# Designing a minibinder against a PepSY-like domain from Dyadobacter

The target is a putative beta-lactamase-inhibitor-like, PepSY-like domain-containing protein from the bacterium Dyadobacter. The sequence modelled here may be only one domain of it.

Target sequence: MKTLSIYLMLILAAITGCDNEKVVDETSLPPQANEFIEAHFPDARISRVVRDRDDLLTSYDVILDNQVALEFDNKGECYSVDGTNDTKIPDSVIPLKVLEYVQTNYADHFITEWEKSKTTQEVKLSNRKELVFNLSGTFLRIDD

The site lies mostly on the target's strands, with loop residues V24, D25, T84 and N85 at its edges. It mixes two characters. V23, V50 and I63 offer nonpolar surface, while E21, D61, E71, D82 and E115 supply negative charge. R48 is a positive exception, and Q67 and T84 are polar but uncharged.

The binder is a 64-residue minibinder that meets this site with four strands and the loops between them.

Starting binder: MIKIEIKKLSDRIFDVIIKDKGKKWYVFVYQKKKNKKLKTQNGLPGQPDEVPKEYKDLVLKLIQ

Each candidate below changes one or two binder residues in the parent, the best design so far. Structures and outcomes alike are computed, not measured, so every verdict on binding is a prediction.

## 1. L9Q + Y30Q

Both mutations put a polar glutamine in place of a larger or more nonpolar side chain. In the parent, L9 on the binder's first strand rests against the target's Q67. Y30, on the third strand, lies against the target's D61 and I63.

The pair is predicted to destabilize the complex, and the parent stays. The model gives no reliable placement for either glutamine, so new contacts can't be read. Losing the aromatic ring beside I63 may contribute, but the two mutations are not separated here.

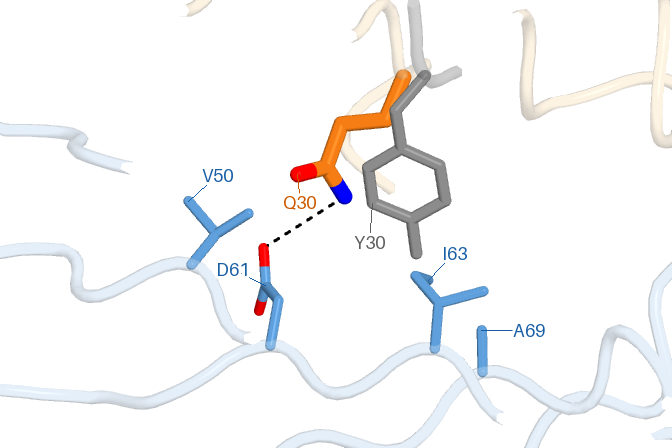
Close-up of the binder's Y30Q mutation, old side chain in gray and new one in orange, with the target's V50, D61, I63 and A69 in blue. Throughout, dashed lines are the polar contacts of just the one model drawn; a bond that most other predictions lack is treated as absent in the text.

## 2. R12N

R12 sits in the loop between the binder's first two strands, where its positive charge forms a salt bridge with the target's D82. Asparagine is shorter and carries no charge.

This single mutation is predicted to destabilize the complex strongly, so the parent is kept. The modelled position of N12 is too uncertain to interpret. The likely reason is simple: a neutral side chain cannot replace the salt bridge to D82.

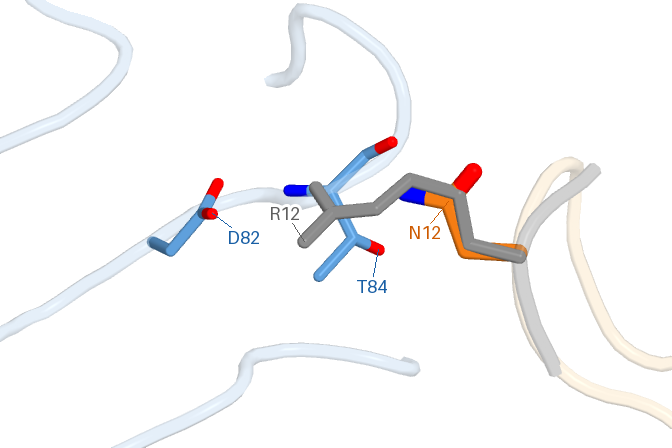
Close-up of the binder's R12N mutation, laid onto the earlier design's pose, with the target's D82 and T84.

## 3. Y30F

Here the binder's Y30 returns, this time losing only its hydroxyl group. The tyrosine touches the target's D61 and I63, and phenylalanine keeps the aromatic ring.

The predicted stability of the complex is about unchanged, and the parent remains in place. F30 still packs against both D61 and I63, which suggests that the ring matters more than the hydroxyl at this position. Elsewhere, the binder's K34 now comes near the target's R128, a pairing of like charges.

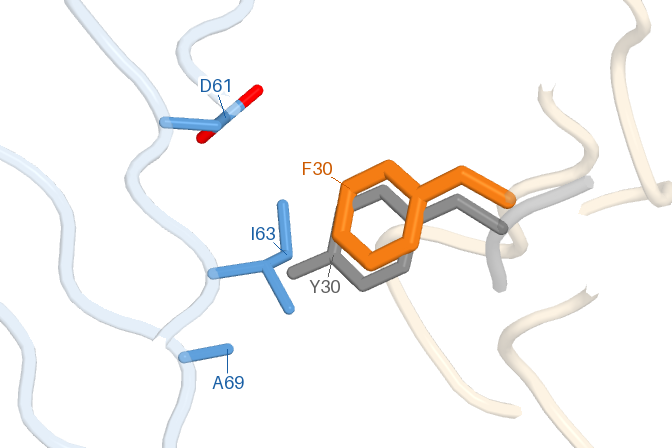
Close-up of the binder's Y30F mutation, with the target's D61, I63 and A69.

## 4. R12L + F28W

One mutation swaps the charged R12, partner of the target's D82, for a nonpolar leucine. The other enlarges F28, a third-strand residue that packs against the target's V23, R48, V50 and I63.

Together they are predicted to destabilize the complex by a wide margin, and the parent is retained. Neither new side chain has a trustworthy modelled position. Leucine cannot form a salt bridge with D82, which may be part of the problem, but this candidate can't say how much tryptophan adds to it.

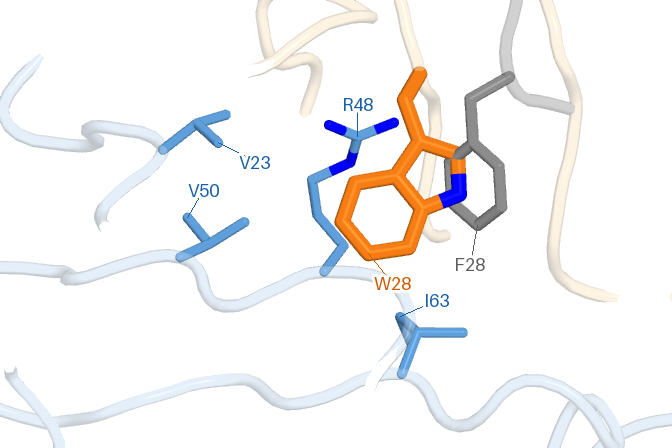
Close-up of the binder's F28W mutation, with the target's V23, R48, V50 and I63.

## 5. S10N + K34P

S10, on the binder's first strand, makes only marginal contact with the target's T84 and N85. K34 is in a loop and has no lasting contact with the target. The mutations give position 10 a longer polar side chain and position 34 a rigid, uncharged proline.

The pair is predicted to stabilize the complex, and this candidate becomes the new parent. N10 now hydrogen-bonds to the target's Q67 and T84 and packs against N85, while the backbone of L9 gains a hydrogen bond to Q67. Asparagine's polar side chain suits these polar neighbors, though P34, which still touches nothing steadily, may also play a part.

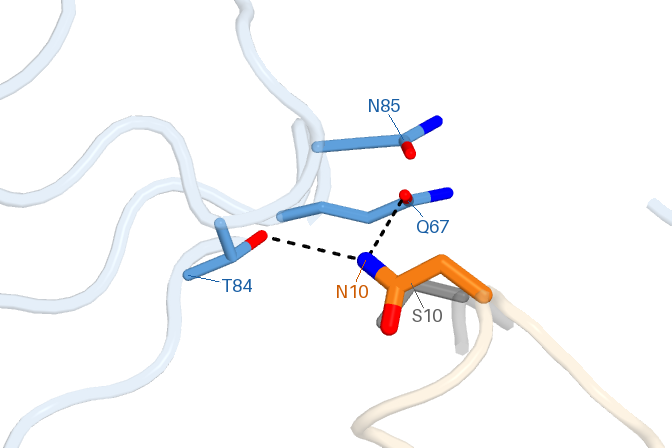
Close-up of the binder's S10N mutation, with the old binder laid onto the new pose and the target's Q67, T84 and N85.

## 6. L9D

L9 packs against the target's Q67 and also reaches it with a backbone hydrogen bond. Aspartate replaces a nonpolar side chain with a negatively charged one.

The prediction barely moves, and the parent carries on. D9 keeps both the packing and the backbone hydrogen bond. With the same contacts to a neutral, polar partner, the change of side chain seems to matter little.

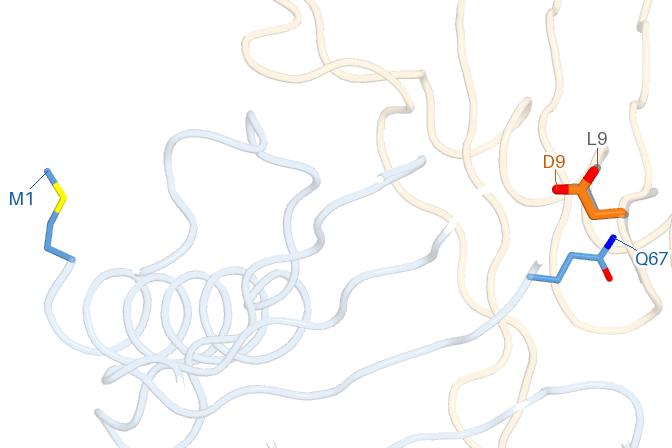
Close-up of the binder's L9D mutation, with the target's M1 and Q67.

## 7. L9F

The same binder residue now becomes phenylalanine, which is nonpolar like leucine but larger and aromatic. The starting contacts are again the packing and backbone hydrogen bond to the target's Q67.

This mutation is predicted to stabilize the complex, making it the new parent. F9 packs against Q67, yet its backbone hydrogen bond is gone, and so is the one from the binder's N10 to Q67. The contact list alone therefore doesn't explain the gain; the larger surface of the ring is a possible reason.

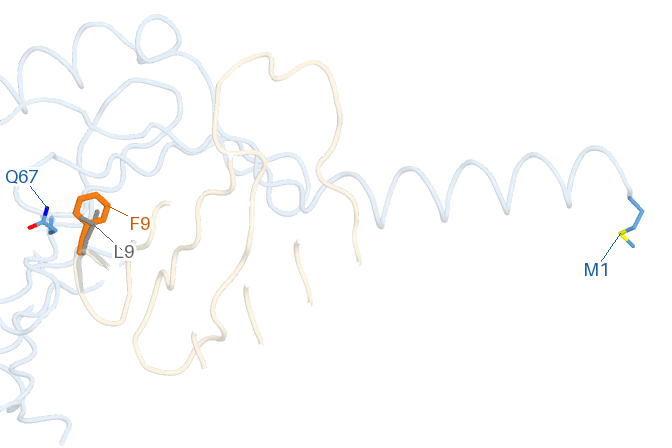
Close-up of the binder's L9F mutation, with the target's M1 and Q67.

## 8. R12N + Q41I

R12 pairs with the target's D82 and also packs against T84. Q41, on the binder's fourth strand, hydrogen-bonds to the target's E21 and packs against E21 and V23. The mutations remove the charge at 12 and the polar group at 41.

The combination is predicted to destabilize the complex severely, and the parent holds. N12 has no steady contact with the target. I41 meets the nonpolar V23 and V50 but gives up E21, and the whole pose shifts. The lost salt bridge probably weighs heavily, as R12N alone fared just as badly in an earlier parent; the effect of I41 stays hidden.

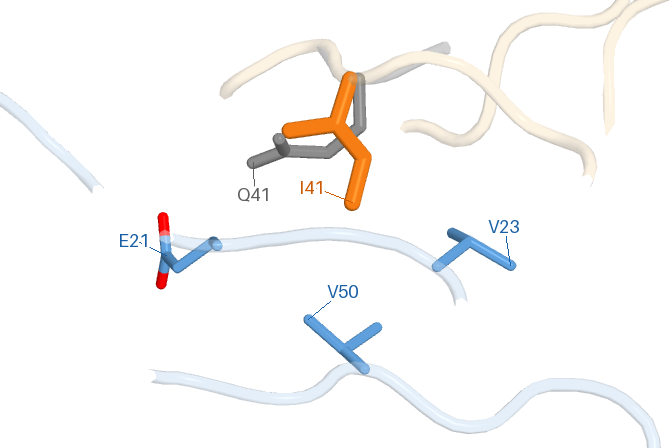
Close-up of the binder's Q41I mutation, with the old binder laid onto the new pose and the target's E21, V23 and V50.

## 9. Y30E

Y30 packs against the target's I63 in the current parent. Glutamate takes away the aromatic ring and brings a negative charge.

A large destabilization is predicted, leaving the parent unchanged. E30 has no dependable modelled pose. A charged side chain is a poor match for nonpolar I63, and the target's acidic D61 is also close to this position, so repulsion may add to the loss.

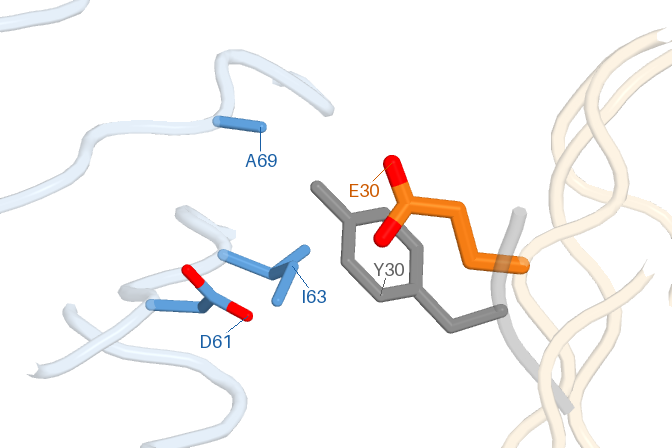
Close-up of the binder's Y30E mutation, laid onto the earlier design's pose, with the target's D61, I63 and A69.

## 10. Q41Y

Q41 comes up again, now on its own. It hydrogen-bonds to the target's E21 and packs against E21 and V23. Tyrosine is larger and aromatic, and still has a polar group.

The candidate is predicted to stabilize the complex and becomes the parent. Y41 keeps the hydrogen bond to E21 and the old packing, and it adds contact with the target's V50. The extra nonpolar surface against V50 is the likely source of the gain.

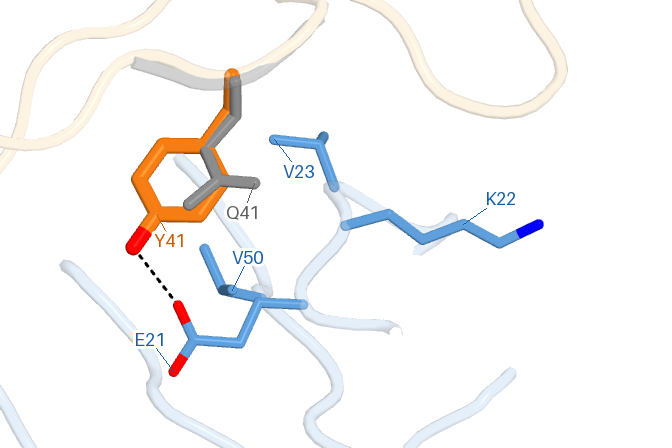
Close-up of the binder's Q41Y mutation, with the target's E21, K22, V23 and V50.

## 11. I13T

I13, on the binder's second strand, packs against the target's I63, Q67 and T84. Threonine is smaller and more polar.

The complex is predicted to be strongly destabilized, and the parent stays. T13 makes only faint contact with I63 and Q67. Nearby, the binder's N10 loses its hydrogen bond to T84 and its packing on N85, and R12 no longer packs against T84. The smaller side chain probably fills too little of the space beside I63.

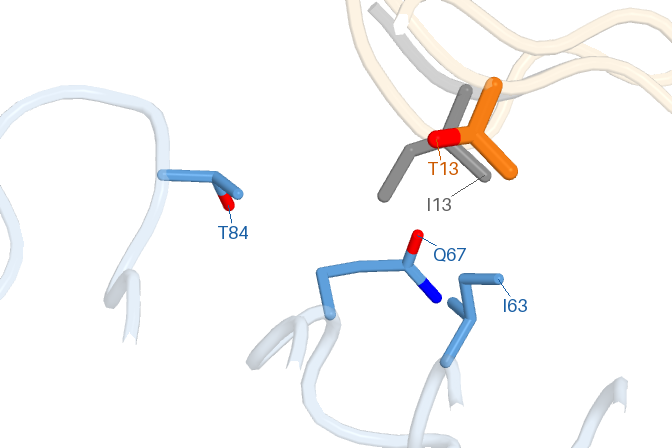
Close-up of the binder's I13T mutation, with the target's I63, Q67 and T84.

## 12. N10D

N10 hydrogen-bonds to the target's T84 and packs against N85. Aspartate is nearly the same size but negatively charged.

This change is predicted to destabilize the complex, so the parent remains. D10 keeps the hydrogen bond to T84 but loses the packing on N85, and the binder's Y30 loses contact with the target's A69. Another negative charge facing a largely acidic site is a plausible cause.

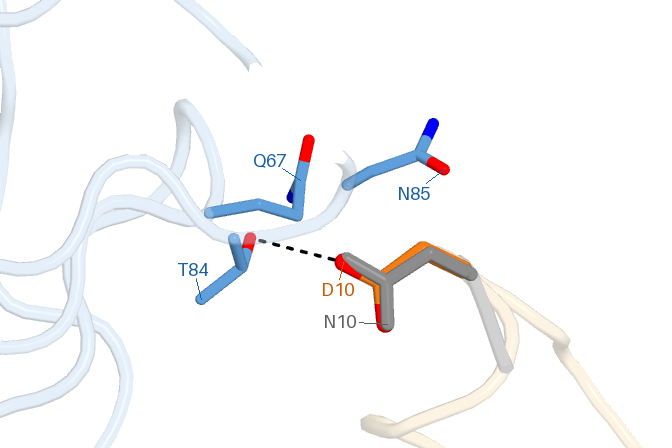
Close-up of the binder's N10D mutation, with the target's Q67, T84 and N85.

## 13. R12N

This mutation is tested alone again, now in a parent that carries F9, N10, P34 and Y41. R12 still forms its salt bridge with the target's D82 and packs against T84.

Again the complex is predicted to be strongly destabilized, and the parent is kept. N12 finds no steady partner, and the binder's Y30 loses its contact with A69. The improvements made elsewhere do not seem to make up for the missing charge.

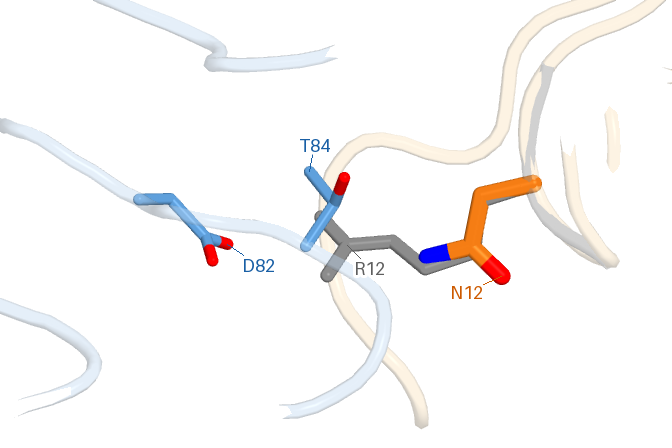
Close-up of the binder's R12N mutation in the later parent, with the target's D82 and T84.

## 14. R12H

Histidine is another replacement for R12, the partner of the target's D82 and T84. It is shorter than arginine and often uncharged at neutral pH.

It is predicted to destabilize the complex, though less drastically than asparagine did, and the parent stands. H12 only grazes the target's N85, with neither the salt bridge nor the T84 packing retained. Its shorter reach and weaker positive charge are likely reasons.

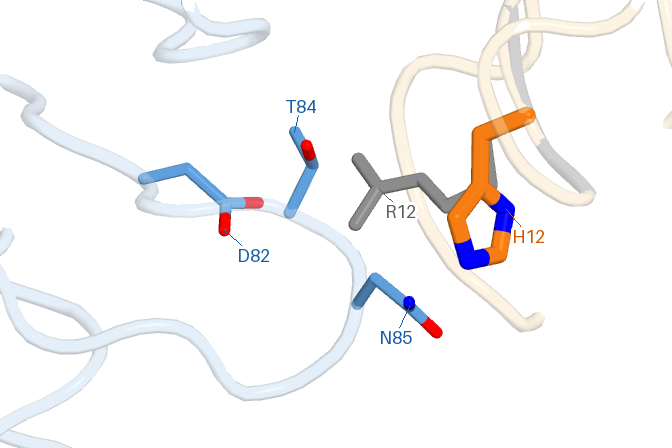
Close-up of the binder's R12H mutation, with the target's D82, T84 and N85.

## 15. D15R

D15, on the binder's second strand, forms a salt bridge with the target's R48. Arginine reverses the charge.

The result is a predicted destabilization, and the parent goes on. R15 hardly contacts R48. Two positive side chains repel each other, which fits the loss of this pairing.

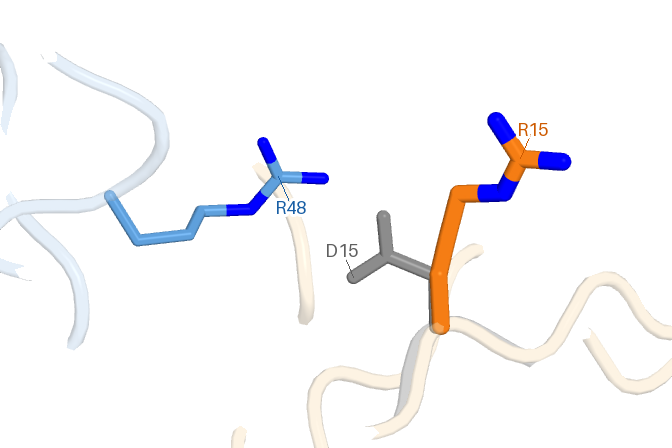
Close-up of the binder's D15R mutation, with the target's R48.

## 16. I13L + F28W

I13 packs against the target's I63, Q67 and T84, and F28 against V23, R48, V50 and I63. Both replacements stay nonpolar: leucine changes the shape at 13, and tryptophan adds bulk at 28.

The pair is predicted to destabilize the complex strongly, so the parent is unchanged. W28 keeps all of F28's contacts, whereas L13 loses T84. Farther away, the binder's Y30 loses A69, K33 loses its salt bridge with E71, and Y41 loses its packing on E21. A poor fit of the new shapes could cause this, but the blame can't be divided between them.

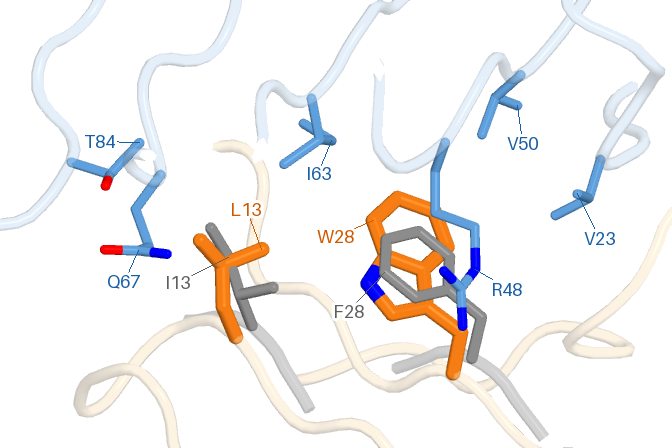
Close-up of the binder's I13L and F28W mutations, with the target's V23, R48, V50, I63, Q67 and T84.

## 17. Y41F

Y41 hydrogen-bonds to the target's E21 and packs against E21, V23 and V50. Phenylalanine removes the hydroxyl and keeps the ring.

Predicted stability is essentially the same, and the parent is not replaced. F41 loses the hydrogen bond but retains all the packing, suggesting that the ring does most of the work here.

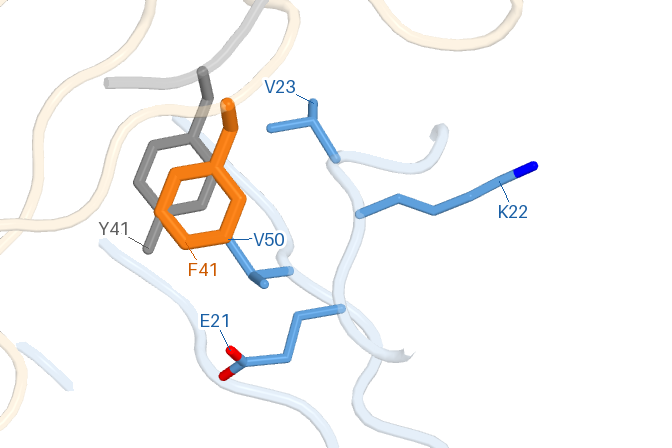
Close-up of the binder's Y41F mutation, with the target's E21, K22, V23 and V50.

## The final design

The best design overall is the parent set by Q41Y, which carries L9F, S10N, K34P and Q41Y. It is predicted to be far more stable in complex than the starting design, with a confidently modelled interface.

Final binder: MIKIEIKKFNDRIFDVIIKDKGKKWYVFVYQKKPNKKLKTYNGLPGQPDEVPKEYKDLVLKLIQ

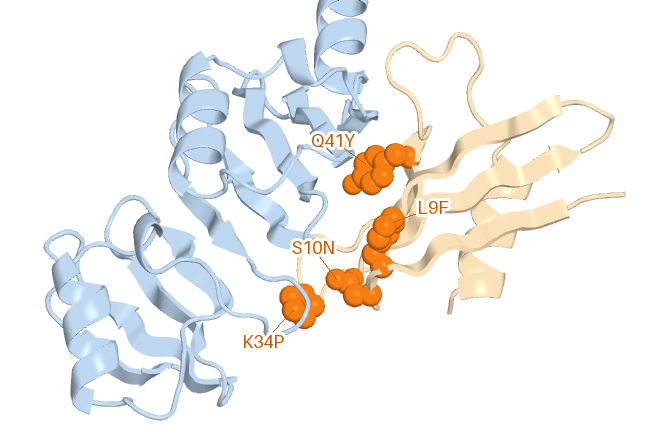
The whole final complex, with the target in pale blue, the binder in pale orange and the side chains that differ from the start as orange spheres.

## What this target wants from a binder

The predictions favor a binder that matches the target's charges at the edges and covers its nonpolar strands with well-fitted side chains.

The clearest demand is arginine at binder position 12, facing the target's D82. Asparagine and histidine both do worse alone, and leucine fails in a pair. Position 15 favors a negative charge opposite R48. The binder's K32, K33 and K39 also pair with target acids, at D61, E71, E115 and E21, but no mutation tests them.

Over the nonpolar surface, position 30 favors an aromatic ring: tyrosine and phenylalanine are about equal, while glutamate is strongly disfavored. Position 41 also favors a ring, with or without the hydroxyl, over glutamine. Isoleucine at 13 is clearly preferred to threonine. Leucine there, and tryptophan at 28, appear only in failed combinations, so keeping I13 and F28 is the cautious choice.

Near Q67 and T84, phenylalanine is the best side chain tried at position 9, where leucine and aspartate are about equal. At position 10, asparagine beats aspartate; its advantage over serine is less certain, because it arrived together with P34.

The things to avoid are losing the positive charge at 12, reversing the charge at 15, and placing negative charge at 10 or 30.